User: What surface of the target, an anti-sigma factor antagonist, does this antibody Fv cover?

Target: MPEEVQKVLTFEIERDGNTAVVKCQGRLVAGTTEEFQRKVKLLLPETKVVVVDLAELAYVDSTGLGTLVRLYASARQQGCEFKLLHLGKQLRNVLKMTNLLSVFGETEDHGINIA

Starting design: VH: QVQLTESGPGLVAPSQSLSITCTVSGFSLTDSSVHWVRQPPGKGLEWLVVIFGNGNAYYNSALKSRLSISKDNSKSQVFLKMNSLQTDDTAMYYCARGFYMRYWGQGTTLTVSS VL: DIELTQSPATLSVTPGDSVSLSCRASQSVDNKLHWYQQKSHESPRLLIKYASTLESGIPSRFSGSGSGTDFTLSINSVETEDFGMYFCQQKIGPTLTFGGGTKLEIK

Folding the sequences together gives this model.
């Protein structure tokens, strides 16, 4: 079958008080970013911290990167912290080459638990 | 709090179909994945299928021709159907939530016997 | 499909012993390997995620190590409540497999 069947992004959202963790699996690319952006945007007014856990993310393209940047900007406008967890080497390198690494920084796992 | 509860017919004749339901609470089915896993008596765990929040499903390749999964997000229910049951489909059937299955139901027993 | 081979199949020990359980994958799964405990008449319980990260609420005598194809679950000073089945599980993509399990039983 065509490789297009493997352009899949799935995510899970877990909440713990004022923090929401969005766990991503698959590819954050053109064609998969719309639903991700829509769901995360709904979280921003409801939480103080949104953490995007990238441990299962296989790939990100420029559309995906742009989506993360726009969500970061939206979060700042609403007083919500927007953090990335488990930056892979590919995304870290892309953020470094585009001078965006300082914007997102590197976030350590803080043991976030959802009751 | 997160809870999952399986319900099913208990006893089914060979060649018939299984239909079992996982009812969930404490989270939205649009925000999480749900798996079905079975365990024959005295044996190990066999993963069957997952349905993601967006509705996409992925199946154990050995069983794919006999399995289907669906859900009703508004009723917080996930449905497993398995066709052409055989006696070796006798097992405990569990539903579980999450990429690495942090939350499990208590399971429901299916016996396939004439 | 990725096969997971657990060894030994059964491990008989006395409380207080320290033990290691092996899980080997037929191909690399990076750190996408998780460990579960199942006591008699109970549902499985997540112990270790991502090879080495202890799940909240799990006693510190449990630990995990490994990456790629070779993984180990260690229990330091086995307690009586630890007897039961242990399963590894891989999820490098959208599908998963479980290992065959190791039964930890009292000697």
């Amino acid at each position: 079958m065509p490789e297009e069947v493997q352009k899949v992004l799935t995510f899970e959202i877990e909440r713990d008080g004022n923090t929401a963790v969005v766990k991503c699996q698959g590819r954050l690319v053109a064609g998969t970013t719309e639903e991700f952006q829509r769901k995360v945007k709904l979280l921003l007014p409801e939480t103080k911290v949104v953490v995007v856990d990238l441990a299962e993310l296989a790939y990100v393209d420029s559309t995906g990167l742009g989506t993360l940047v726009r969500l970061y900007a939206s979060a700042r406008q609403q007083g919500c912290e927007f953090k990335l967890l488990h930056l892979g080497k590919q995304l870290r390198n892309v953020l470094k080459m585009t001078n965006l690494l300082s914007v997102f920084g590197e976030t350590e796992d803080h043991g976030i638990n959802i009751a | 709090q997160v809870q999952l509860t399986e319900s099913g017919p208990g006893l089914v004749a060979p060649s018939q179909s299984l239909s079992i339901t996982c009812t969930v609470s404490g989270f939205s089915l649009t925000d999480s994945s749900v798996h079905w896993v079975r365990q024959p008596p005295g044996k190990g765990l066999e993963w069957l299928v997952v349905i993601f929040g967006n509705g996409n499903a992925y199946y154990n390749s050995a069983l794919k021709s006999r399995l289907s999964i669906s859900k009703d997000n508004s009723k917080s229910q996930v449905f497993l159907k398995m066709n052409s049951l055989q006696t070796d489909d006798t097992a405990m059937y569990y539903c579980a939530r999450g990429f690495y299955m942090r939350y499990w139901g208590q399971g429901t027993t299916l016996t396939v016997s004439s | 499909d990725i096969e997971l081979t657990q060894s030994p199949a059964t491990l008989s020990v006395t409380p207080g012993d320290s033990v290691s359980l092996s899980c080997r994958a037929s191909q690399s799964v990076d750190n996408k390997l998780h460990w579960y405990q199942q006591k008699s008449h109970e549902s499985p319980r997540l112990l270790i995620k991502y090879a080495s990260t202890l799940e909240s609420g799990i006693p510190s005598r449990f630990s995990g190590s490994g990456s790629g194809t070779d993984f180990t679950l260690s229990i330091n000073s086995v307690e009586t409540e630890d007897f039961g089945m242990y399963f590894c599980q891989q999820k490098i993509g959208p599908t998963l497999t479980f290992g065959g399990g190791t039964k930890l039983e009292i000697k």

Expert: It covers the strands carrying target T10 to E14 and K23 to Q25, plus loop residues A55 and E56 and helix residue K39. VH D31 pairs backbone to backbone with target I13, while VH F99 lies across both strands. Binder residues are marked VH or VL, and numbering is sequential along each chain. All structures and binding outcomes here are computed, not measured.

User: Suppose someone swaps in VL Y50L. Is that an upgrade for binding?

Expert: No, a predicted downgrade. The tyrosine rests against target A55 and E56 and hydrogen-bonds to E56. With leucine, no reliable bound arrangement emerges, so the ring, its hydroxyl or both may matter. The starting design remains the running best.

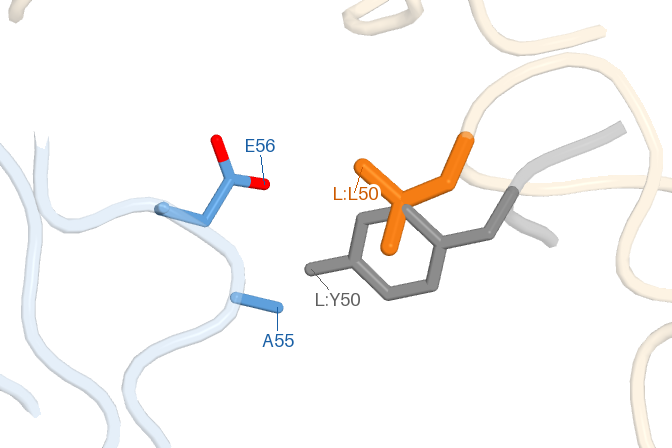
VL Y50L beside target A55 and E56, with the old side chain gray, the new one orange and target residues blue. Here and below, any dashes link polar atoms that lie close in one sampled model; the text counts only contacts that most of the models share.

User: Is combining VH D31L, VH Y58M and VL Y50V neutral for binding?

Expert: No, it is predicted to be highly detrimental and is dropped. Beforehand, VH D31 forms a salt bridge with target K39, VL Y50 bonds to target E56, and VH Y58 has no lasting contact. The variant's placement is uncertain. Leucine and valine cannot make those polar links, but no single mutation can be blamed.

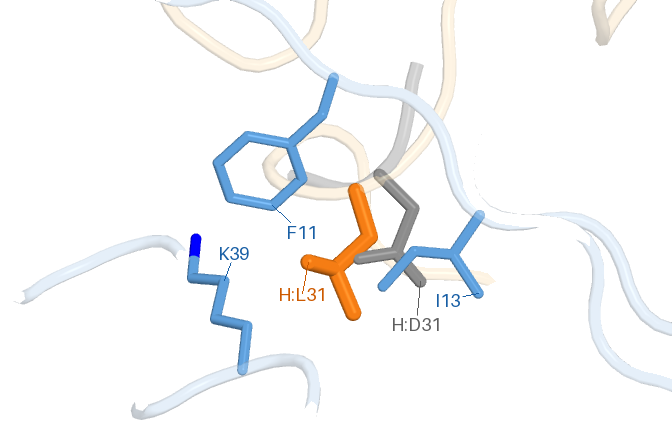
VH D31L with target F11, I13 and K39.

User: Could VL P94Y boost binding?

Expert: Yes, the predicted boost is large, and this becomes the running best. The CDR-L3 proline only grazes target Q25, whereas tyrosine settles against it. VH F99 also gains contact with target C24. The larger ring plausibly fills space that proline leaves open.

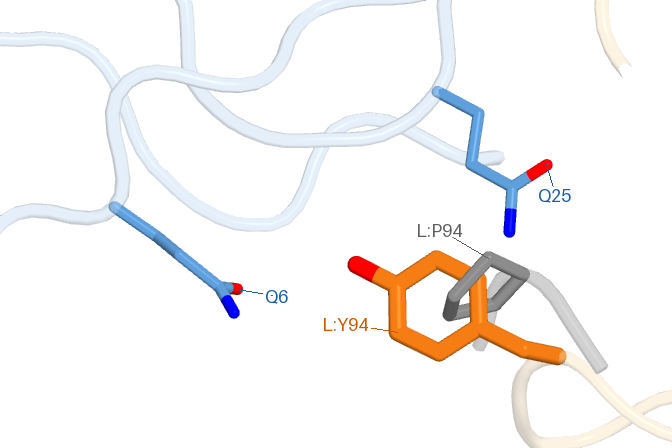
VL P94Y with target Q6 and Q25.

User: How do VH F52T, VH F99L and VL K32M together change affinity?

Expert: They sharply lower predicted affinity and are discarded. In the running best, VH F52 touches target T10, VL K32 meets target E56, and VH F99 spans target F11, E12, K23 to Q25 and E56. The variant has no dependable structure. Losing aromatic surface and a positive charge near an acid could both contribute.

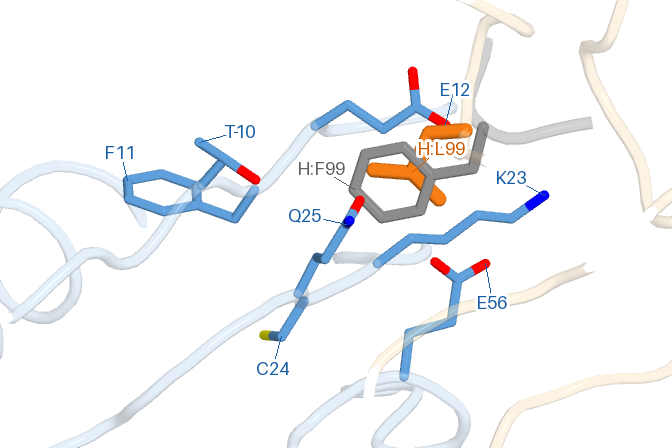
VH F99L amid target E12, K23, C24, Q25 and E56.

User: Indicate whether VH S33Y raises, lowers or preserves binding.

Expert: It lowers predicted binding, so the running best stands. The CDR-H1 serine hydrogen-bonds to target E12. Tyrosine instead bonds to target T10 and leans on T10 and F11. Elsewhere, VL Y94 gains target V5 and VL Y50 loses target A55. In this setting, the new contacts apparently do not repay the lost ones.

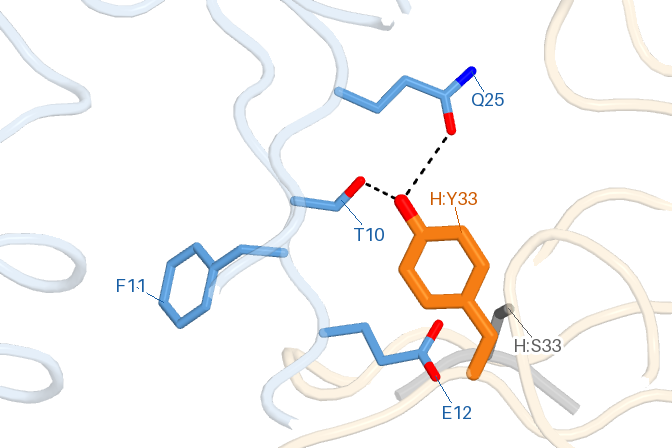
VH S33Y with target T10, F11, E12 and Q25.

User: Suppose someone introduces VH G98N and VL Y50I. Is that an upgrade?

Expert: No, a steep predicted downgrade, and neither is kept. VH G98 sits at the fringe of target E12, and VL Y50 holds target A55 and E56. The new contacts cannot be trusted. Isoleucine lacks the tyrosine's ring and hydroxyl, and asparagine might crowd CDR-H3, but their effects are not separated.

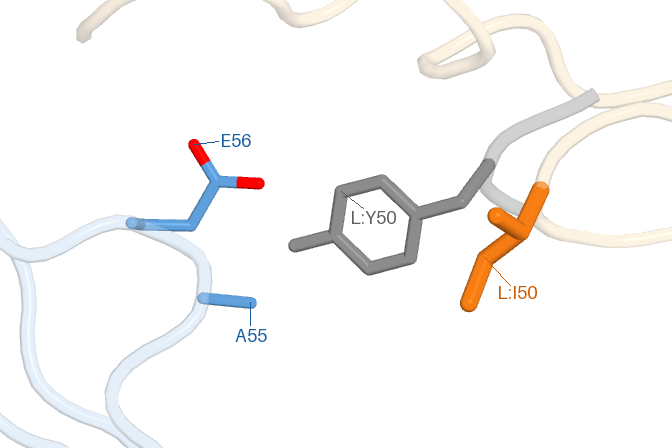
VL Y50I with target A55 and E56.

User: Is VH F99M with VL Y94T a neutral change?

Expert: No, it is modelled as strongly detrimental and is set aside. Both original rings lie against target Q25, with VH F99 reaching well beyond it. No convincing complex emerges. A flexible methionine and a short threonine may cover these strands less well than flat rings do.

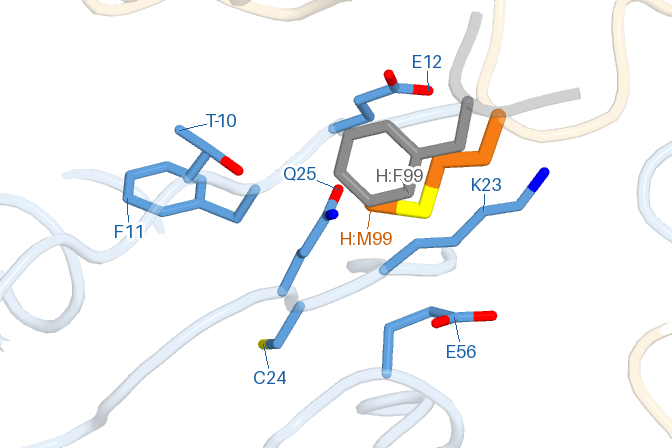
VH F99M amid target E12, K23, C24, Q25 and E56.

User: Could VH D31F with VH S33R boost binding?

Expert: No, expected binding falls greatly, and the running best stays. The pair removes the acid that meets target K39 and the hydroxyl that bonds to target E12. Arginine could in principle pair with that glutamate, but there is no reliable structure to support this. The added bulk may fit CDR-H1 poorly.

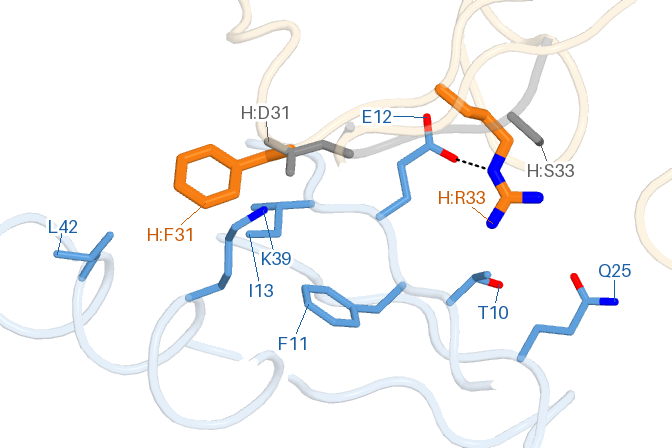
VH D31F and VH S33R with target T10 to I13 and K39.

User: How does VH S33T with VH Y100L change affinity?

Expert: Predicted affinity is about the same, and the pair is not adopted. Threonine only skims target E12, where serine hydrogen-bonds, and leucine gives up the tyrosine's contact with target K23. VH T30 loses target K39 and VH F99 loses target E56, while VL K32 gains a bond to the target A55 backbone. The contacts do not readily explain why these losses cost so little.

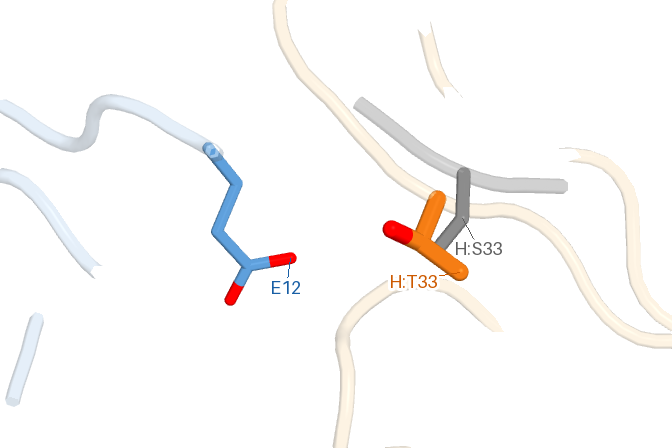
VH S33T beside target E12.

User: Indicate whether VH T30E with VL S56H raises, lowers or preserves binding.

Expert: It raises predicted binding greatly, giving a new running best. VH E30 turns a hydrogen bond with target K39 into a salt bridge. VL S56 merely brushes target A115, whereas histidine lies against target N113 and hydrogen-bonds to it. VH N54 also picks up target K7 and T10. Charge pairing and a hold on the target's tail may both help, though this step isolates neither.

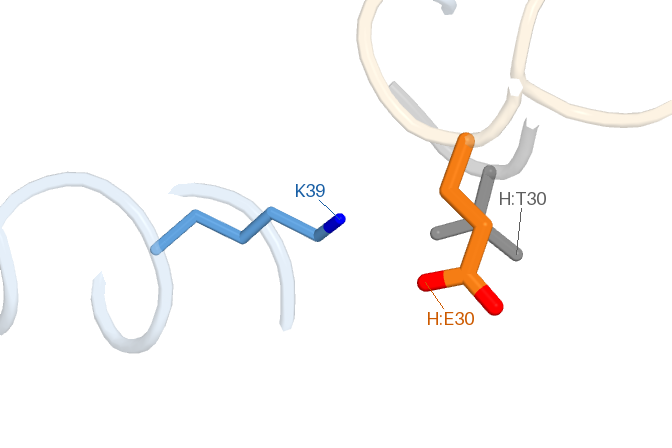
VH T30E beside target K39.

User: Suppose someone swaps in VH S33Y, VH F52V and VL H56S. Is that an upgrade?

Expert: Yes, a predicted upgrade, and all three carry forward. VH Y33 hydrogen-bonds to target T10 and Q25, covers T10 and F11, and holds E12 through its own backbone. VH V52 still touches target T10, and the restored VL S56 touches target N113 without the histidine's bond. VH R97 gains a salt bridge with target E12, while VH E30 loses its bridge to target K39.

Since VH S33Y alone lowers predicted binding in an earlier design, context seems to matter. The smaller VH V52 may make room for the tyrosine, but that is an inference.

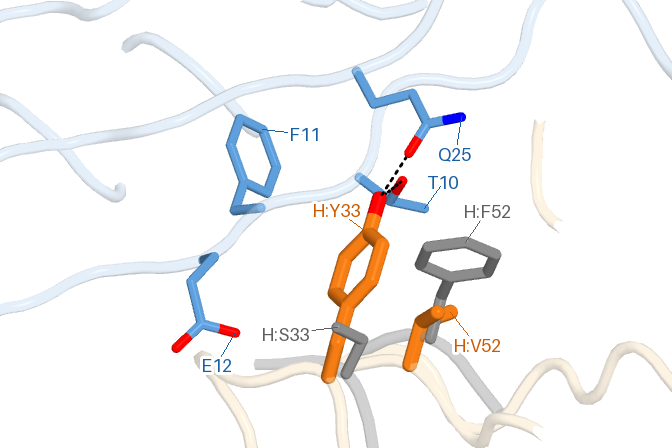
VH S33Y and VH F52V with target T10, F11, E12 and Q25.

User: Is the set VH V52P, VH Y100Q and VH R102Q neutral?

Expert: No, it is computed to be very detrimental and is not kept. Proline retains contact with target T10, but VH Q100 loses the tyrosine's bonds to target K23 and A115. VH R102 bridges to target E14 and bonds to the backbone of target N113 to A115, whereas glutamine bonds only to target E12. VH R97 also loses that glutamate. Releasing the tail and the acidic strand is a plausible cause.

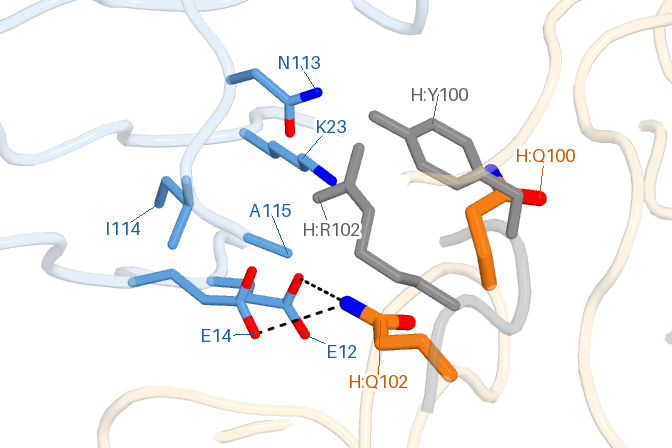
VH R102Q and VH Y100Q with target E12, E14, K23 and N113 to A115.

User: Could VL Y50H boost binding?

Expert: No, it reduces predicted binding, so tyrosine stays. Histidine keeps the hydrogen bond to target E56 but loses contact with target A55. VH contacts shift too: VH F99 gains target F11, while VH R97 loses target E12. Together with the leucine result, this suggests the site favors a large ring and a polar tip combined.

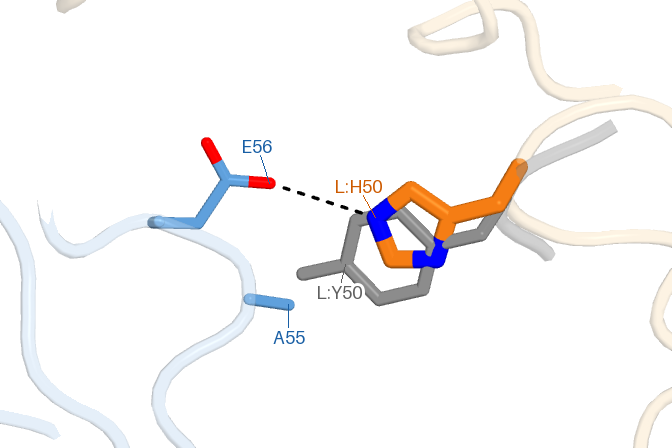
VL Y50H with target A55 and E56.

User: How do VH R97W, VH F99E and VL S56L change affinity?

Expert: Modelled affinity drops steeply, and the running best holds. Beforehand, VH R97 bridges to target E12 and E14, VH F99 covers the strands, and VL S56 meets target N113. The variant cannot be placed with confidence. Removing a positive charge and adding a negative one near target glutamates is probably unfavorable, though each mutation's share is unknown.

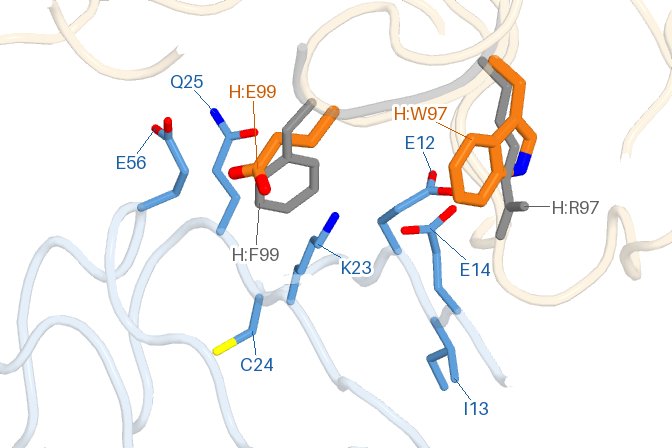
VH F99E and VH R97W, laid onto the earlier design's pose, with target E12, E14, K23, Q25 and E56.

User: Indicate whether combining VH S32N, VH N54H and VL Y94N raises, lowers or preserves binding.

Expert: It lowers predicted binding substantially and is dropped. VH N32 stays marginal, like the serine, and VH H54 makes fuller contact with target T10. VL Y94 lies against and bonds to both target T10 and Q25, whereas asparagine offers only a bond to Q25. VH E30 regains its bridge to target K39, but the lost ring may outweigh such gains.

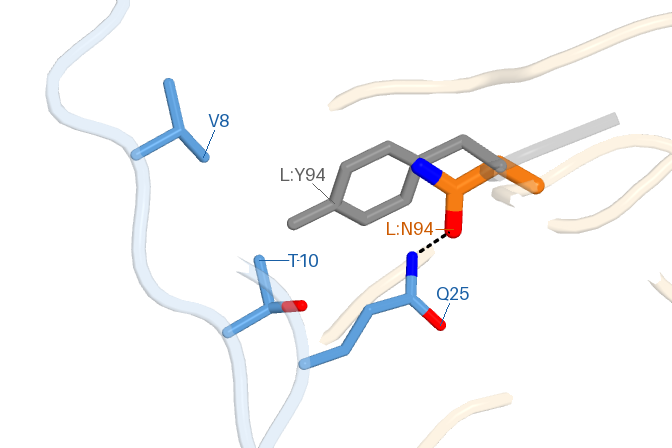
VL Y94N with target V8, T10 and Q25.

User: Suppose someone introduces VH Y33S, VH Y100R and VH R102A. Is that an upgrade?

Expert: No, a large predicted downgrade, and it is not adopted. Serine bonds to target E12 but gives up T10, F11 and Q25. VH R100 bridges to target E56, yet sits near the like-charged target K23, to which the tyrosine bonds. Alanine loses the arginine's hold on target E14 and the tail, and VH R97 loses target E12. Any of these could contribute.

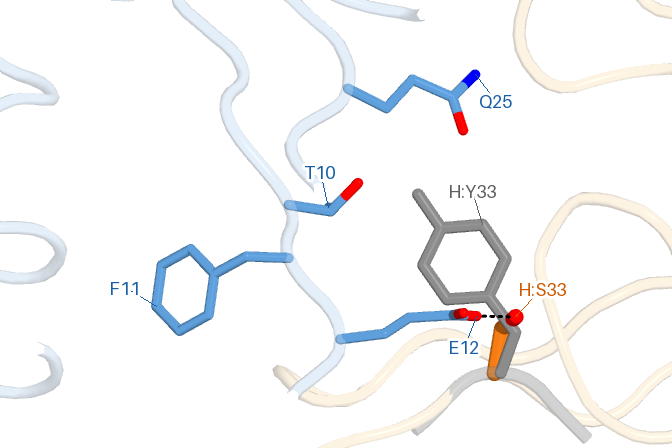
VH Y33S with target T10, F11, E12 and Q25.

User: Which design is best overall, and what does this target want?

Expert: The best carries VH T30E, VH S33Y, VH F52V and VL P94Y. It has a confidently modelled interface and far better predicted binding than the start.

Its sequence: VH: QVQLTESGPGLVAPSQSLSITCTVSGFSLEDSYVHWVRQPPGKGLEWLVVIVGNGNAYYNSALKSRLSISKDNSKSQVFLKMNSLQTDDTAMYYCARGFYMRYWGQGTTLTVSS VL: DIELTQSPATLSVTPGDSVSLSCRASQSVDNKLHWYQQKSHESPRLLIKYASTLESGIPSRFSGSGSGTDFTLSINSVETEDFGMYFCQQKIGYTLTFGGGTKLEIK

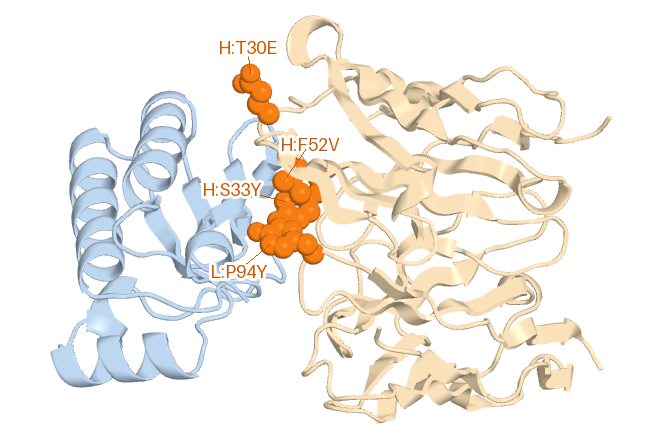
The whole final complex, with the target pale blue, the binder pale orange and side chains that differ from the start as orange spheres.

The predictions favor aromatic cover over the target's strands: VH F99 across E12 and K23 to Q25, and tyrosine at VL 94 against T10 and Q25, the clearest gain from a single mutation. Tyrosine also suits VL 50, beside target A55 and E56. At VH 33, it is favored only in a combination that includes the smaller VH V52.

Around these rings, the predictions favor complementary charge. VH D31 meets target K39 while pairing with the target I13 backbone. VH R97 and VH R102 face the acidic patch of target E12 and E14, and VH R102 also holds the tail's backbone. VH E30 is retained, though its salt bridge is not.

They argue against aliphatic residues or histidine at VL 50, and against combinations that strip the rings from VH 99 or VL 94, or the charges from VH 31, VH 97 or VH 102. Those combined steps leave each position's own importance less certain.